# Mutational analysis of a nanobody designed against a PemK/MazF family toxin

The target is a type II toxin-antitoxin system PemK/MazF family toxin from Levilactobacillus.

Target sequence: MDIAIADVPYDDGKTFKTRPALLVSIDGQQATVFKITTKYEEKSEAIKKFYYPIEFWREAGLDKASFVDTHMTYTLATEFMLKNPPIGVLTDTDVIKLFNFIKANQKDSV

Starting nanobody, numbered sequentially along the chain: QVQLQESGGGLVQPGGSLRLSCAASGTSSILPFMGWYRQAPGKERELVASIINGYLTQYAESVEGRFTISRDNVKNTLYLQMNSLKPEDTAMYYCRDEFRGSWGQGTQVTVSS

This is the structural model for those sequences.
Amino acid sequence: MDIAIADVPYDDGKTFKTRPALLVSIDGQQATVFKITTKYEEKSEAIKKFYYPIEFWREAGLDKASFVDTHMTYTLATEFMLKNPPIGVLTDTDVIKLFNFIKANQKDSV
Amino acid sequence: QVQLQESGGGLVQPGGSLRLSCAASGTSSILPFMGWYRQAPGKERELVASIINGYLTQYAESVEGRFTISRDNVKNTLYLQMNSLKPEDTAMYYCRDEFRGSWGQGTQVTVSS
Repeated sequence: MDIAIADVPYDDGKTFKTRPALLVSIDGQQATVFKITTKYEEKSEAIKKFYYPIEFWREAGLDKASFVDTHMTYTLATEFMLKNPPIGVLTDTDVIKLFNFIKANQKDSV
Repeated sequence: QVQLQESGGGLVQPGGSLRLSCAASGTSSILPFMGWYRQAPGKERELVASIINGYLTQYAESVEGRFTISRDNVKNTLYLQMNSLKPEDTAMYYCRDEFRGSWGQGTQVTVSS
């Protein structure tokens, strides 16, 4: 689970911000990422539900307490994600906790 | 579109072993979040085991020490090794791509004396 600096669109889909992104998977030319943000307090409670607080953010290579925004994913070019070295990687503790966090927010169907 | 296909189910005596397989197709990527679930008749599906990044594993208490989840990255195949099987392990077993929410068709495991 690498962390890299990428141009991630704002929620409006028209403007972009250079920010940390968490690489989830690569499928050919497309990389799937979560947005990483420090902006939590201003969000609605419904949105905050999807913000995973990174426990060991310093060890992961971040310079501030940060959240993984799991409410949606973004598709970026694989080449862009791999062109520069990653700034860090989530600790195994945070990877396990993030996975459990995502699952807890899902409703399983049968 | 990721497609998942389970195999390896069957009828086995108590104390026996089975190995389930889940082949992933429709993608060249390694799926980082995978799990095995089971559903007995009249019950909800329950998580049996999960594997993250091919090595971080978690198990339901009812199967810990008896079941082992693993992944072959070359074959893009998820496994569940089931040892010391009990009648209460009887269920339809499903693999899942936990990130995309895709399910396999399921494979039946029946443990009967």

All structures and effects described here come from comparing predicted complexes, and none is measured.

## CDR3 and CDR1 at the target's strands

Trial 1 combines F99Y and R100G and is predicted to be damaging. Binder F99 originally rests against target V24, T32, F34 and T73, while binder R100 only grazes S25 and T32. The variant cannot be placed reliably. A hydroxyl may suit this largely nonpolar patch poorly, or glycine may loosen the loop. The starting sequence remains the working design.

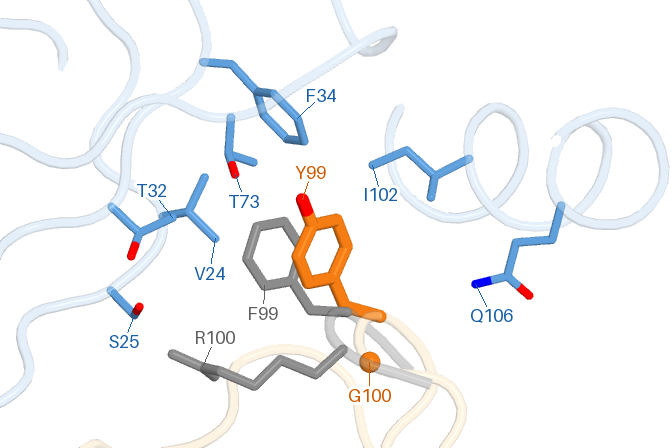
F99Y and R100G near target V24, T32, F34 and T73, with old side chains in gray, new ones in orange and target residues in blue. Here and below, any dashes link polar atoms that lie close in one sampled model; the text goes by what most predictions agree on, which may be fewer bonds.

In trial 2, P32V with R100N is predicted to bind more tightly. Binder P32 lies against target V24 and S25, whereas valine contacts V24 and F99, plausibly a better hydrophobic match. Binder N100 only brushes target Q106. The pose shifts, bringing binder F33 onto target K103 and binder F99 onto target F99, at the cost of the T27 and S29 contacts with target D27 and the S50 contact with target F99. Both mutations enter the working design.

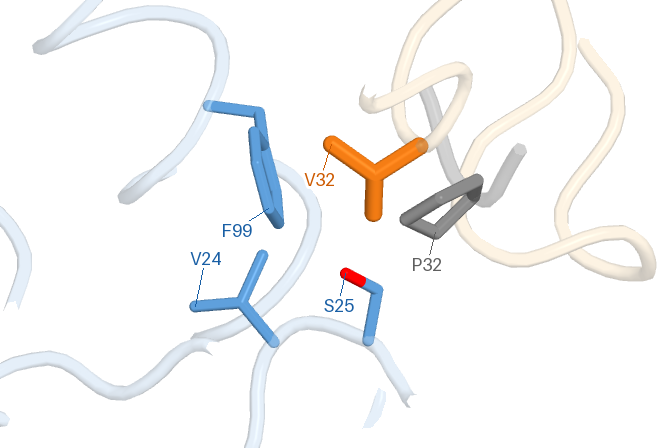
P32V beside target V24, S25 and F99.

## CDR1 and CDR2 along the target helix

V32L and Y55R, in trial 3, are computed to be unfavorable. Leucine keeps target V24 but loses target F99, and arginine replaces the tyrosine's hydrogen bond to target D92 with a salt bridge. The binder shifts, regaining contacts with target D27 and M1 but giving up the packing of its F33 on target K103 and its F99 on target F99. The new charge pair apparently does not compensate, and neither mutation is kept.

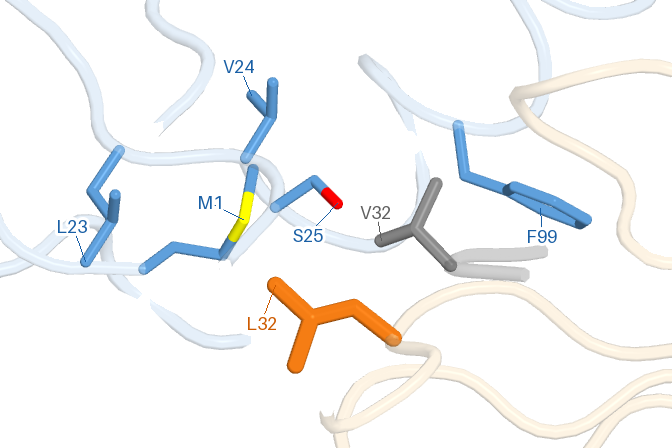
V32L among target M1, V24, S25 and F99.

Trial 4 introduces Y55H and G101L, a pair predicted to bind more weakly. The shorter histidine hardly reaches target D92, so the hydrogen bond disappears, while leucine packs against target Q106, which glycine only skims. The pose moves and some contacts form elsewhere, but binder V32, F33 and I52 lose their packing on target F99, K103 and I96, respectively. These losses along the helix may explain the result. The working design is unchanged.

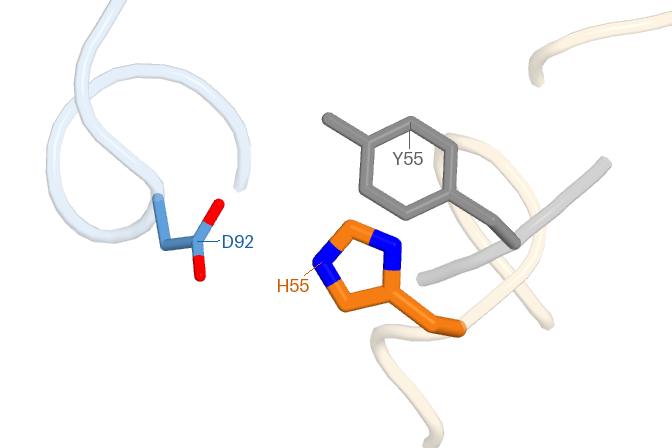
Y55H next to target D92.

F33Y together with E98D, in trial 5, is predicted to be advantageous. Tyrosine preserves the ring's packing on target F99 and K103 and adds hydrogen bonds to target N100 and K103. Aspartate retains the glutamate's packing and salt bridge with K103 and its backbone hydrogen bond to target Q106. Binder F99 also gains target V24, and binder R96 no longer sits close to the like-charged K103. The hydroxyl is an attractive explanation, although it is not tested alone. Both mutations are carried forward.

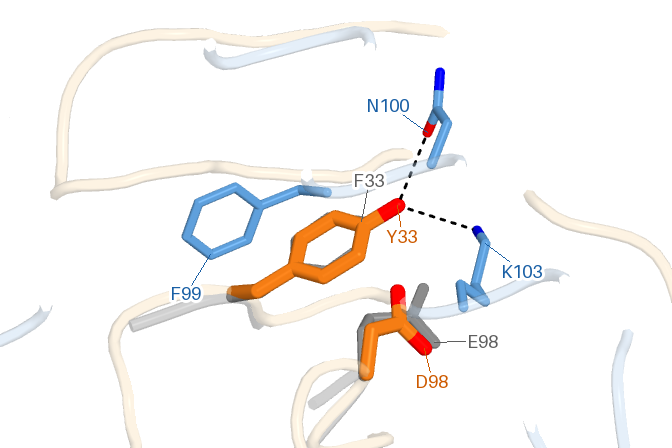
F33Y and E98D with target F99, N100 and K103.

## The edge around target M1, V24 and D27

Trial 6 pairs S28G with N53R and is predicted to be tolerated, with no clear change. Binder position 28 has no lasting target contact as either residue. N53 scarcely meets target M1, whereas the longer arginine lies against it and hydrogen bonds to the backbone of target V24. The added contacts bring no evident benefit here, and the pair is not adopted.

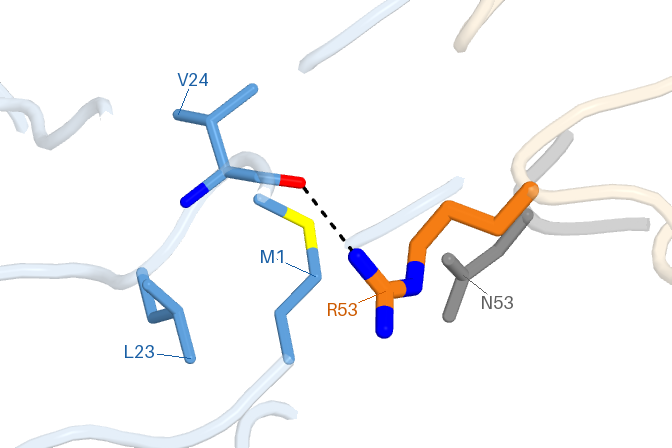
N53R beside target M1, L23 and V24.

The combination of S29P, I30F and N53R in trial 7 is likewise computed to be neutral. Proline packs on target D27, which serine only grazes, and phenylalanine reaches target T32 from a position with no stable contact before. Binder R53 again engages M1 and the V24 backbone. The contacts do not explain the lack of gain, and the working design stays as it is.

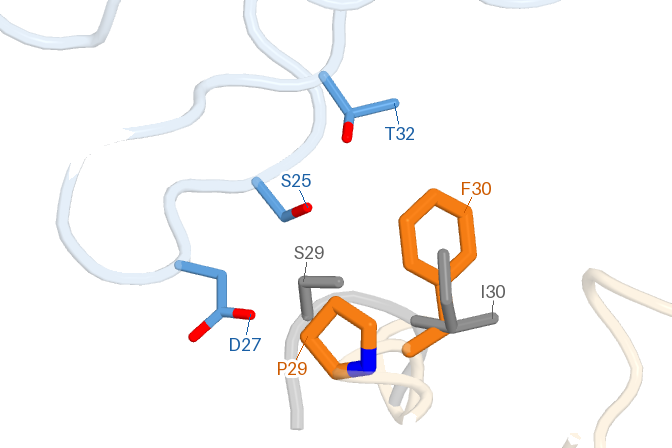
S29P and I30F near target S25, D27 and T32.

## The helix face around target F99 and K103

In trial 8, S29R with Y33W is predicted to be severely damaging and is discarded. No dependable pose emerges, so only the old contacts can be assessed. Binder S29 is marginal to target D27, but Y33 packs on target F99 and K103 and hydrogen bonds to target N100 and K103. Tryptophan is bulkier and lacks the hydroxyl, which could disrupt this fit, though the arginine may also contribute.

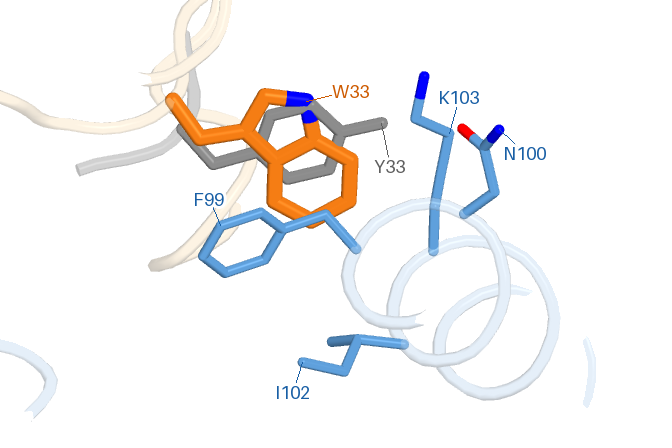
Y33W with target F99, N100, I102 and K103.

V32T and Y33S, tested in trial 9, are predicted to bind much more weakly, with no well-defined complex. Threonine puts a polar group where valine meets target V24 and F99. Serine keeps a hydroxyl but has neither the ring to cover target F99 nor, presumably, the reach to bond with target N100 and K103. Both are set aside.

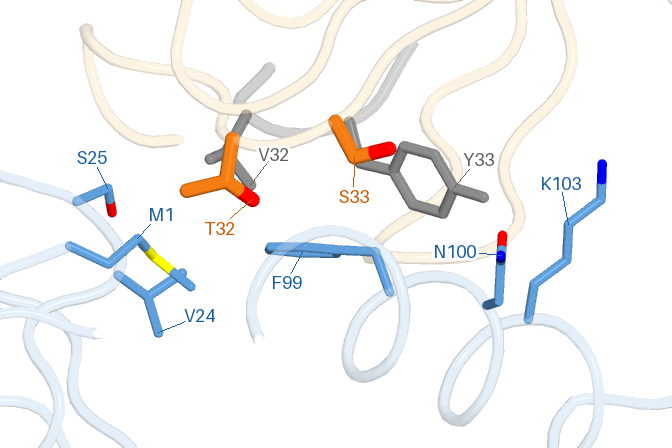
V32T and Y33S near target V24, F99, N100 and K103.

Trial 10, Y55L with D98G, is computed to be highly unfavorable, and the binder's position becomes uncertain. Leucine cannot form the tyrosine's hydrogen bond to target D92, and glycine cannot form the aspartate's salt bridge to target K103. Removing polar anchors at both ends of the helix is a plausible cause. The working design keeps both.

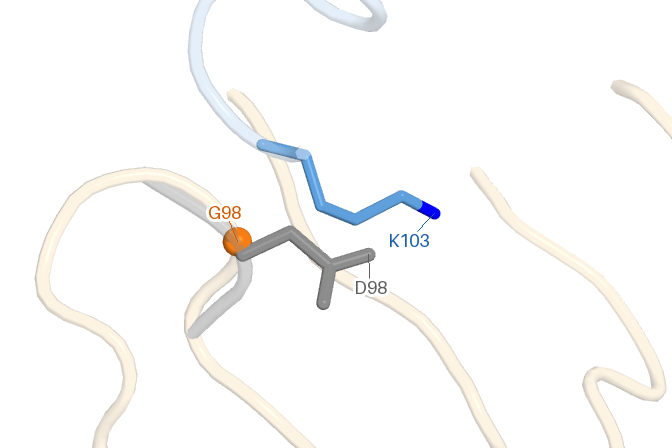
D98G beside target K103, with the variant overlaid on the earlier design's pose.

## CDR3 between the strands and the target's C-terminal tail

Trial 11 brings together R96N, F99L and G101N, which are predicted to be strongly damaging and are not retained. In the working design, binder R96 hydrogen bonds to target Q106 and the D108 backbone and rests on V110. Binder F99 contacts target V24, F34, T73 and F99, with a backbone hydrogen bond to Q106, which G101 merely skims. The variant has no reliable pose, perhaps because asparagine lacks arginine's reach and leucine fills less of the hydrophobic patch.

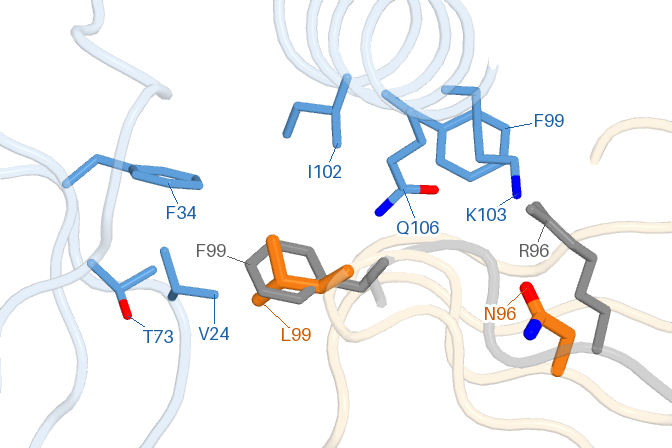
F99L and R96N among target V24, F34, T73, F99, K103 and Q106.

With Y33K, I52V and F99V, the trial 12 variant is predicted to bind far more weakly. All three original residues touch target F99, and I52 also meets target I96. The mutations remove two aromatic rings, shorten the isoleucine and introduce a positive charge near target K103. Any of these could account for the absence of a credible pose, and none is kept.

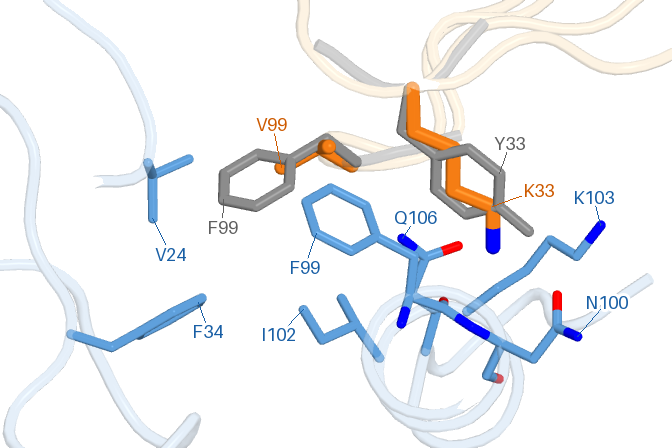
F99V and Y33K near target V24, F34, F99 and K103, with the variant superposed on the earlier design's pose.

## CDR2 at target D92 and V95

Y55R, L56N and N100H in trial 13 are computed to be very unfavorable. Binder R55 loses the hydrogen bond to target D92 and, unlike in trial 3, forms no lasting contact, so a nearby opposite charge does not guarantee a salt bridge. N56 touches target I96 in place of the leucine's D92 and V95. Binder H100, like the asparagine, only brushes target Q106. The CDR2 losses seem the likelier cause, and the variant is dropped.

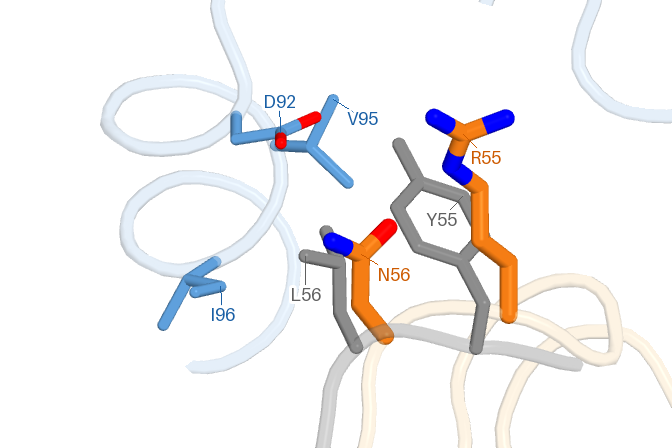
L56N and Y55R beside target D92, V95 and I96.

## Side-chain size at target V24 and Q106

Trial 14 introduces V32Y and G101Y and is predicted to be heavily damaging, leaving the working design in place. Binder V32 sits against target V24 and F99, and G101 lies just at the edge of target Q106. No convincing arrangement is found with the two tyrosines, suggesting that at least one site has little room for a ring.

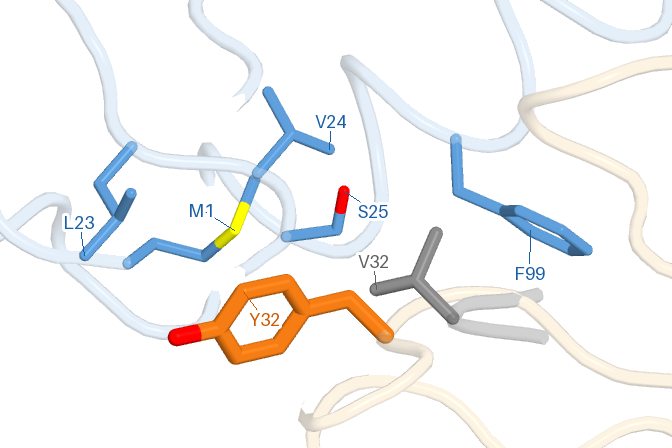
V32Y among target M1, V24, S25 and F99.

V32I with G101W, in trial 15, is also predicted to bind much more weakly and is not adopted. Isoleucine adds just one carbon beside target V24 and F99, whereas tryptophan adds considerable bulk near Q106. The pose is again unresolved. Every replacement of binder V32 or G101 accompanies a poorer prediction, but always alongside other mutations, so neither site can be blamed alone.

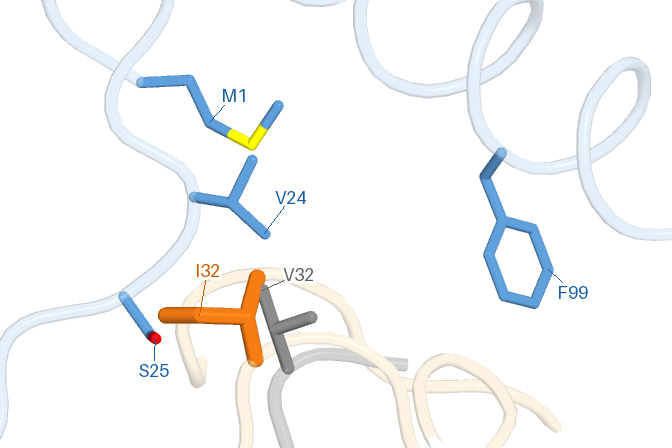
V32I near target V24, S25 and F99.

## The flanking contacts of CDR1 and CDR2

In trial 16, S29R and L56V are computed to be strongly unfavorable, and the binder cannot be positioned with confidence. Valine may be too short to reproduce the leucine's packing on target D92 and V95. Arginine replaces a serine that hardly contacts target D27, but its presence in trial 8 as well makes it a possible cause. Neither is carried forward.

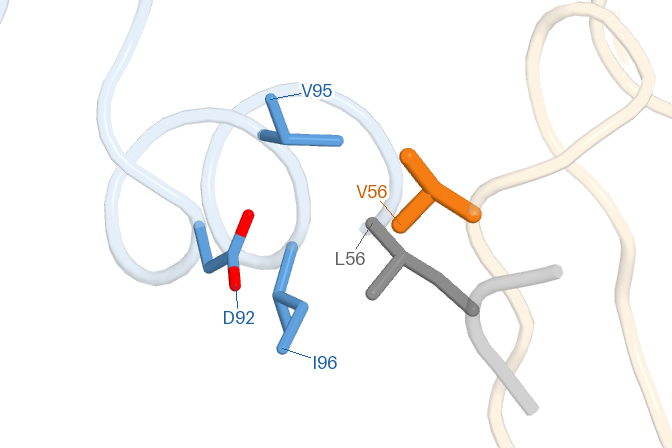
L56V next to target D92, V95 and I96.

Trial 17 combines S28G, S29P and N53R and is predicted to be advantageous. Binder G28 still has no stable contact, P29 packs on target T32 where serine only grazes D27, and R53 again contacts target M1 and the V24 backbone. The variant differs from that of trial 6 only by S29P, so proline helps in this background, perhaps by stiffening CDR1 against T32. Its neighbors appear to matter, since in trial 7 it meets D27 without a net gain. All three mutations join the working design.

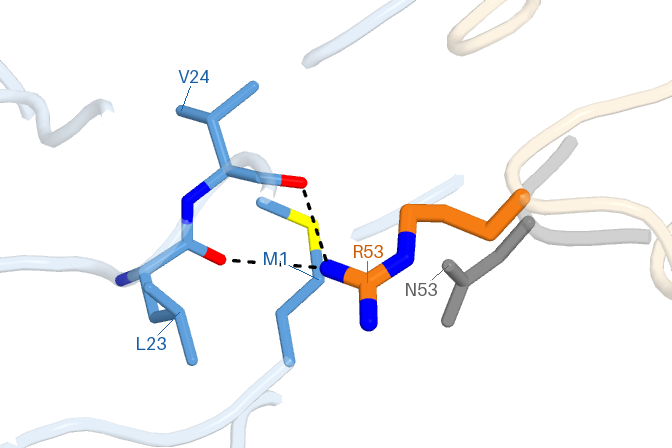
N53R with target M1, L23 and V24.

## Hydrophobic contacts along the helix

I52H, L56K and F99V, in trial 18, are predicted to bind far more weakly and are discarded. Binder I52 covers target I96 and F99, L56 covers D92 and V95, and binder F99 now reaches target I102 as well as V24, F34, T73 and F99. The variant lacks a trustworthy pose, probably because polar or smaller side chains replace much of this nonpolar surface.

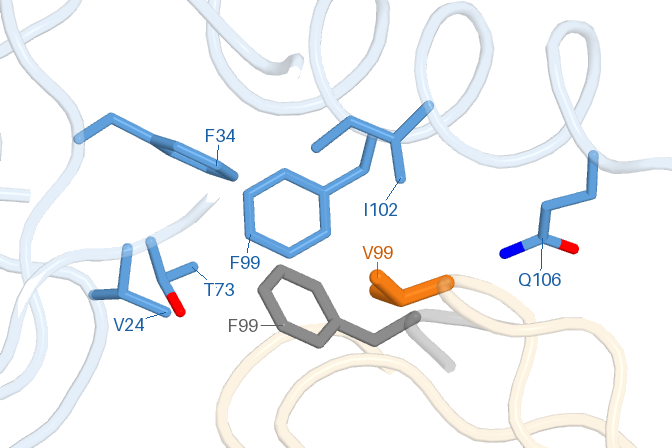
F99V near target V24, F34, T73, F99 and I102, with the variant overlaid on the earlier design's pose.

## The rim at target T32, I96 and Q106

Trial 19 tests P29T, Q58R and R96H, which are predicted to be severely damaging. Threonine removes the rigid proline from target T32, arginine adds charge where glutamine only brushes target I96, and histidine may be too short to keep the hydrogen bond from binder R96 to target Q106. With no reliable pose, these effects cannot be separated. The working design is unchanged.

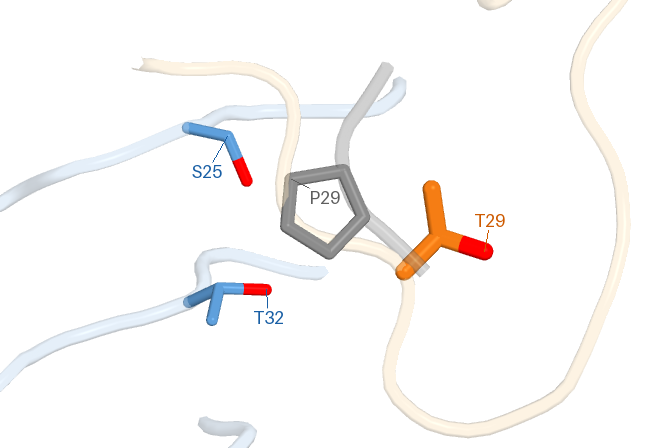
P29T beside target S25 and T32.

## The resulting design and the target's preferences

The best design overall is that of trial 17, carrying S28G, S29P, P32V, F33Y, N53R, E98D and R100N. It is predicted to bind much more tightly than the starting nanobody, although its modelled interface is only moderately certain.

Final sequence: QVQLQESGGGLVQPGGSLRLSCAASGTGPILVYMGWYRQAPGKERELVASIIRGYLTQYAESVEGRFTISRDNVKNTLYLQMNSLKPEDTAMYYCRDDFNGSWGQGTQVTVSS

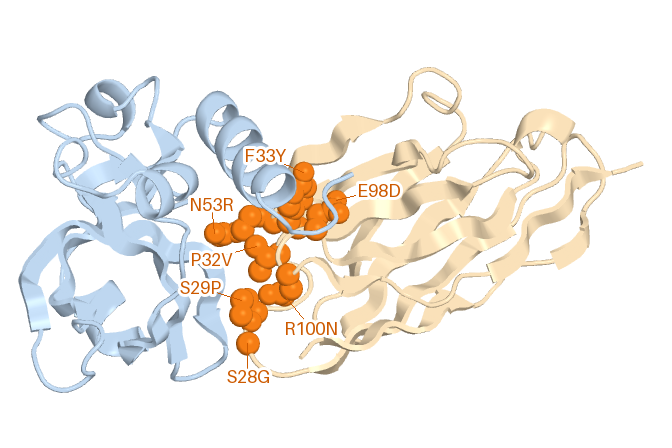
The whole final complex, with the target in pale blue, the binder in pale orange and side chains that differ from the start as orange spheres.

The predictions favor a hydrophobic core around target V24 and F99. Phenylalanine at binder position 99 spans these residues and target F34, T73 and I102, supported by a compact valine at 32 and by I52 and L56 along the target helix. Tyrosine at binder position 33 supplies both a ring for packing and a hydroxyl for target N100 and K103.

Around this core, the predictions favor an acid at binder position 98 for target K103, tyrosine at 55 for target D92, and arginine at 96 for target Q106. Binder framework residues Y37 and W103 hydrogen bond to target K103 and D108, respectively, and both rest on V110. Proline at binder position 29 is favored in combination with G28 and R53.

Because mutations are tested in groups, the cautions for individual sites are inferences. The predictions argue against shrinking the core side chains or making them polar, replacing either of the binder tyrosines at 33 and 55, removing the acid at 98, shortening R96, and adding bulk at 32 or 101.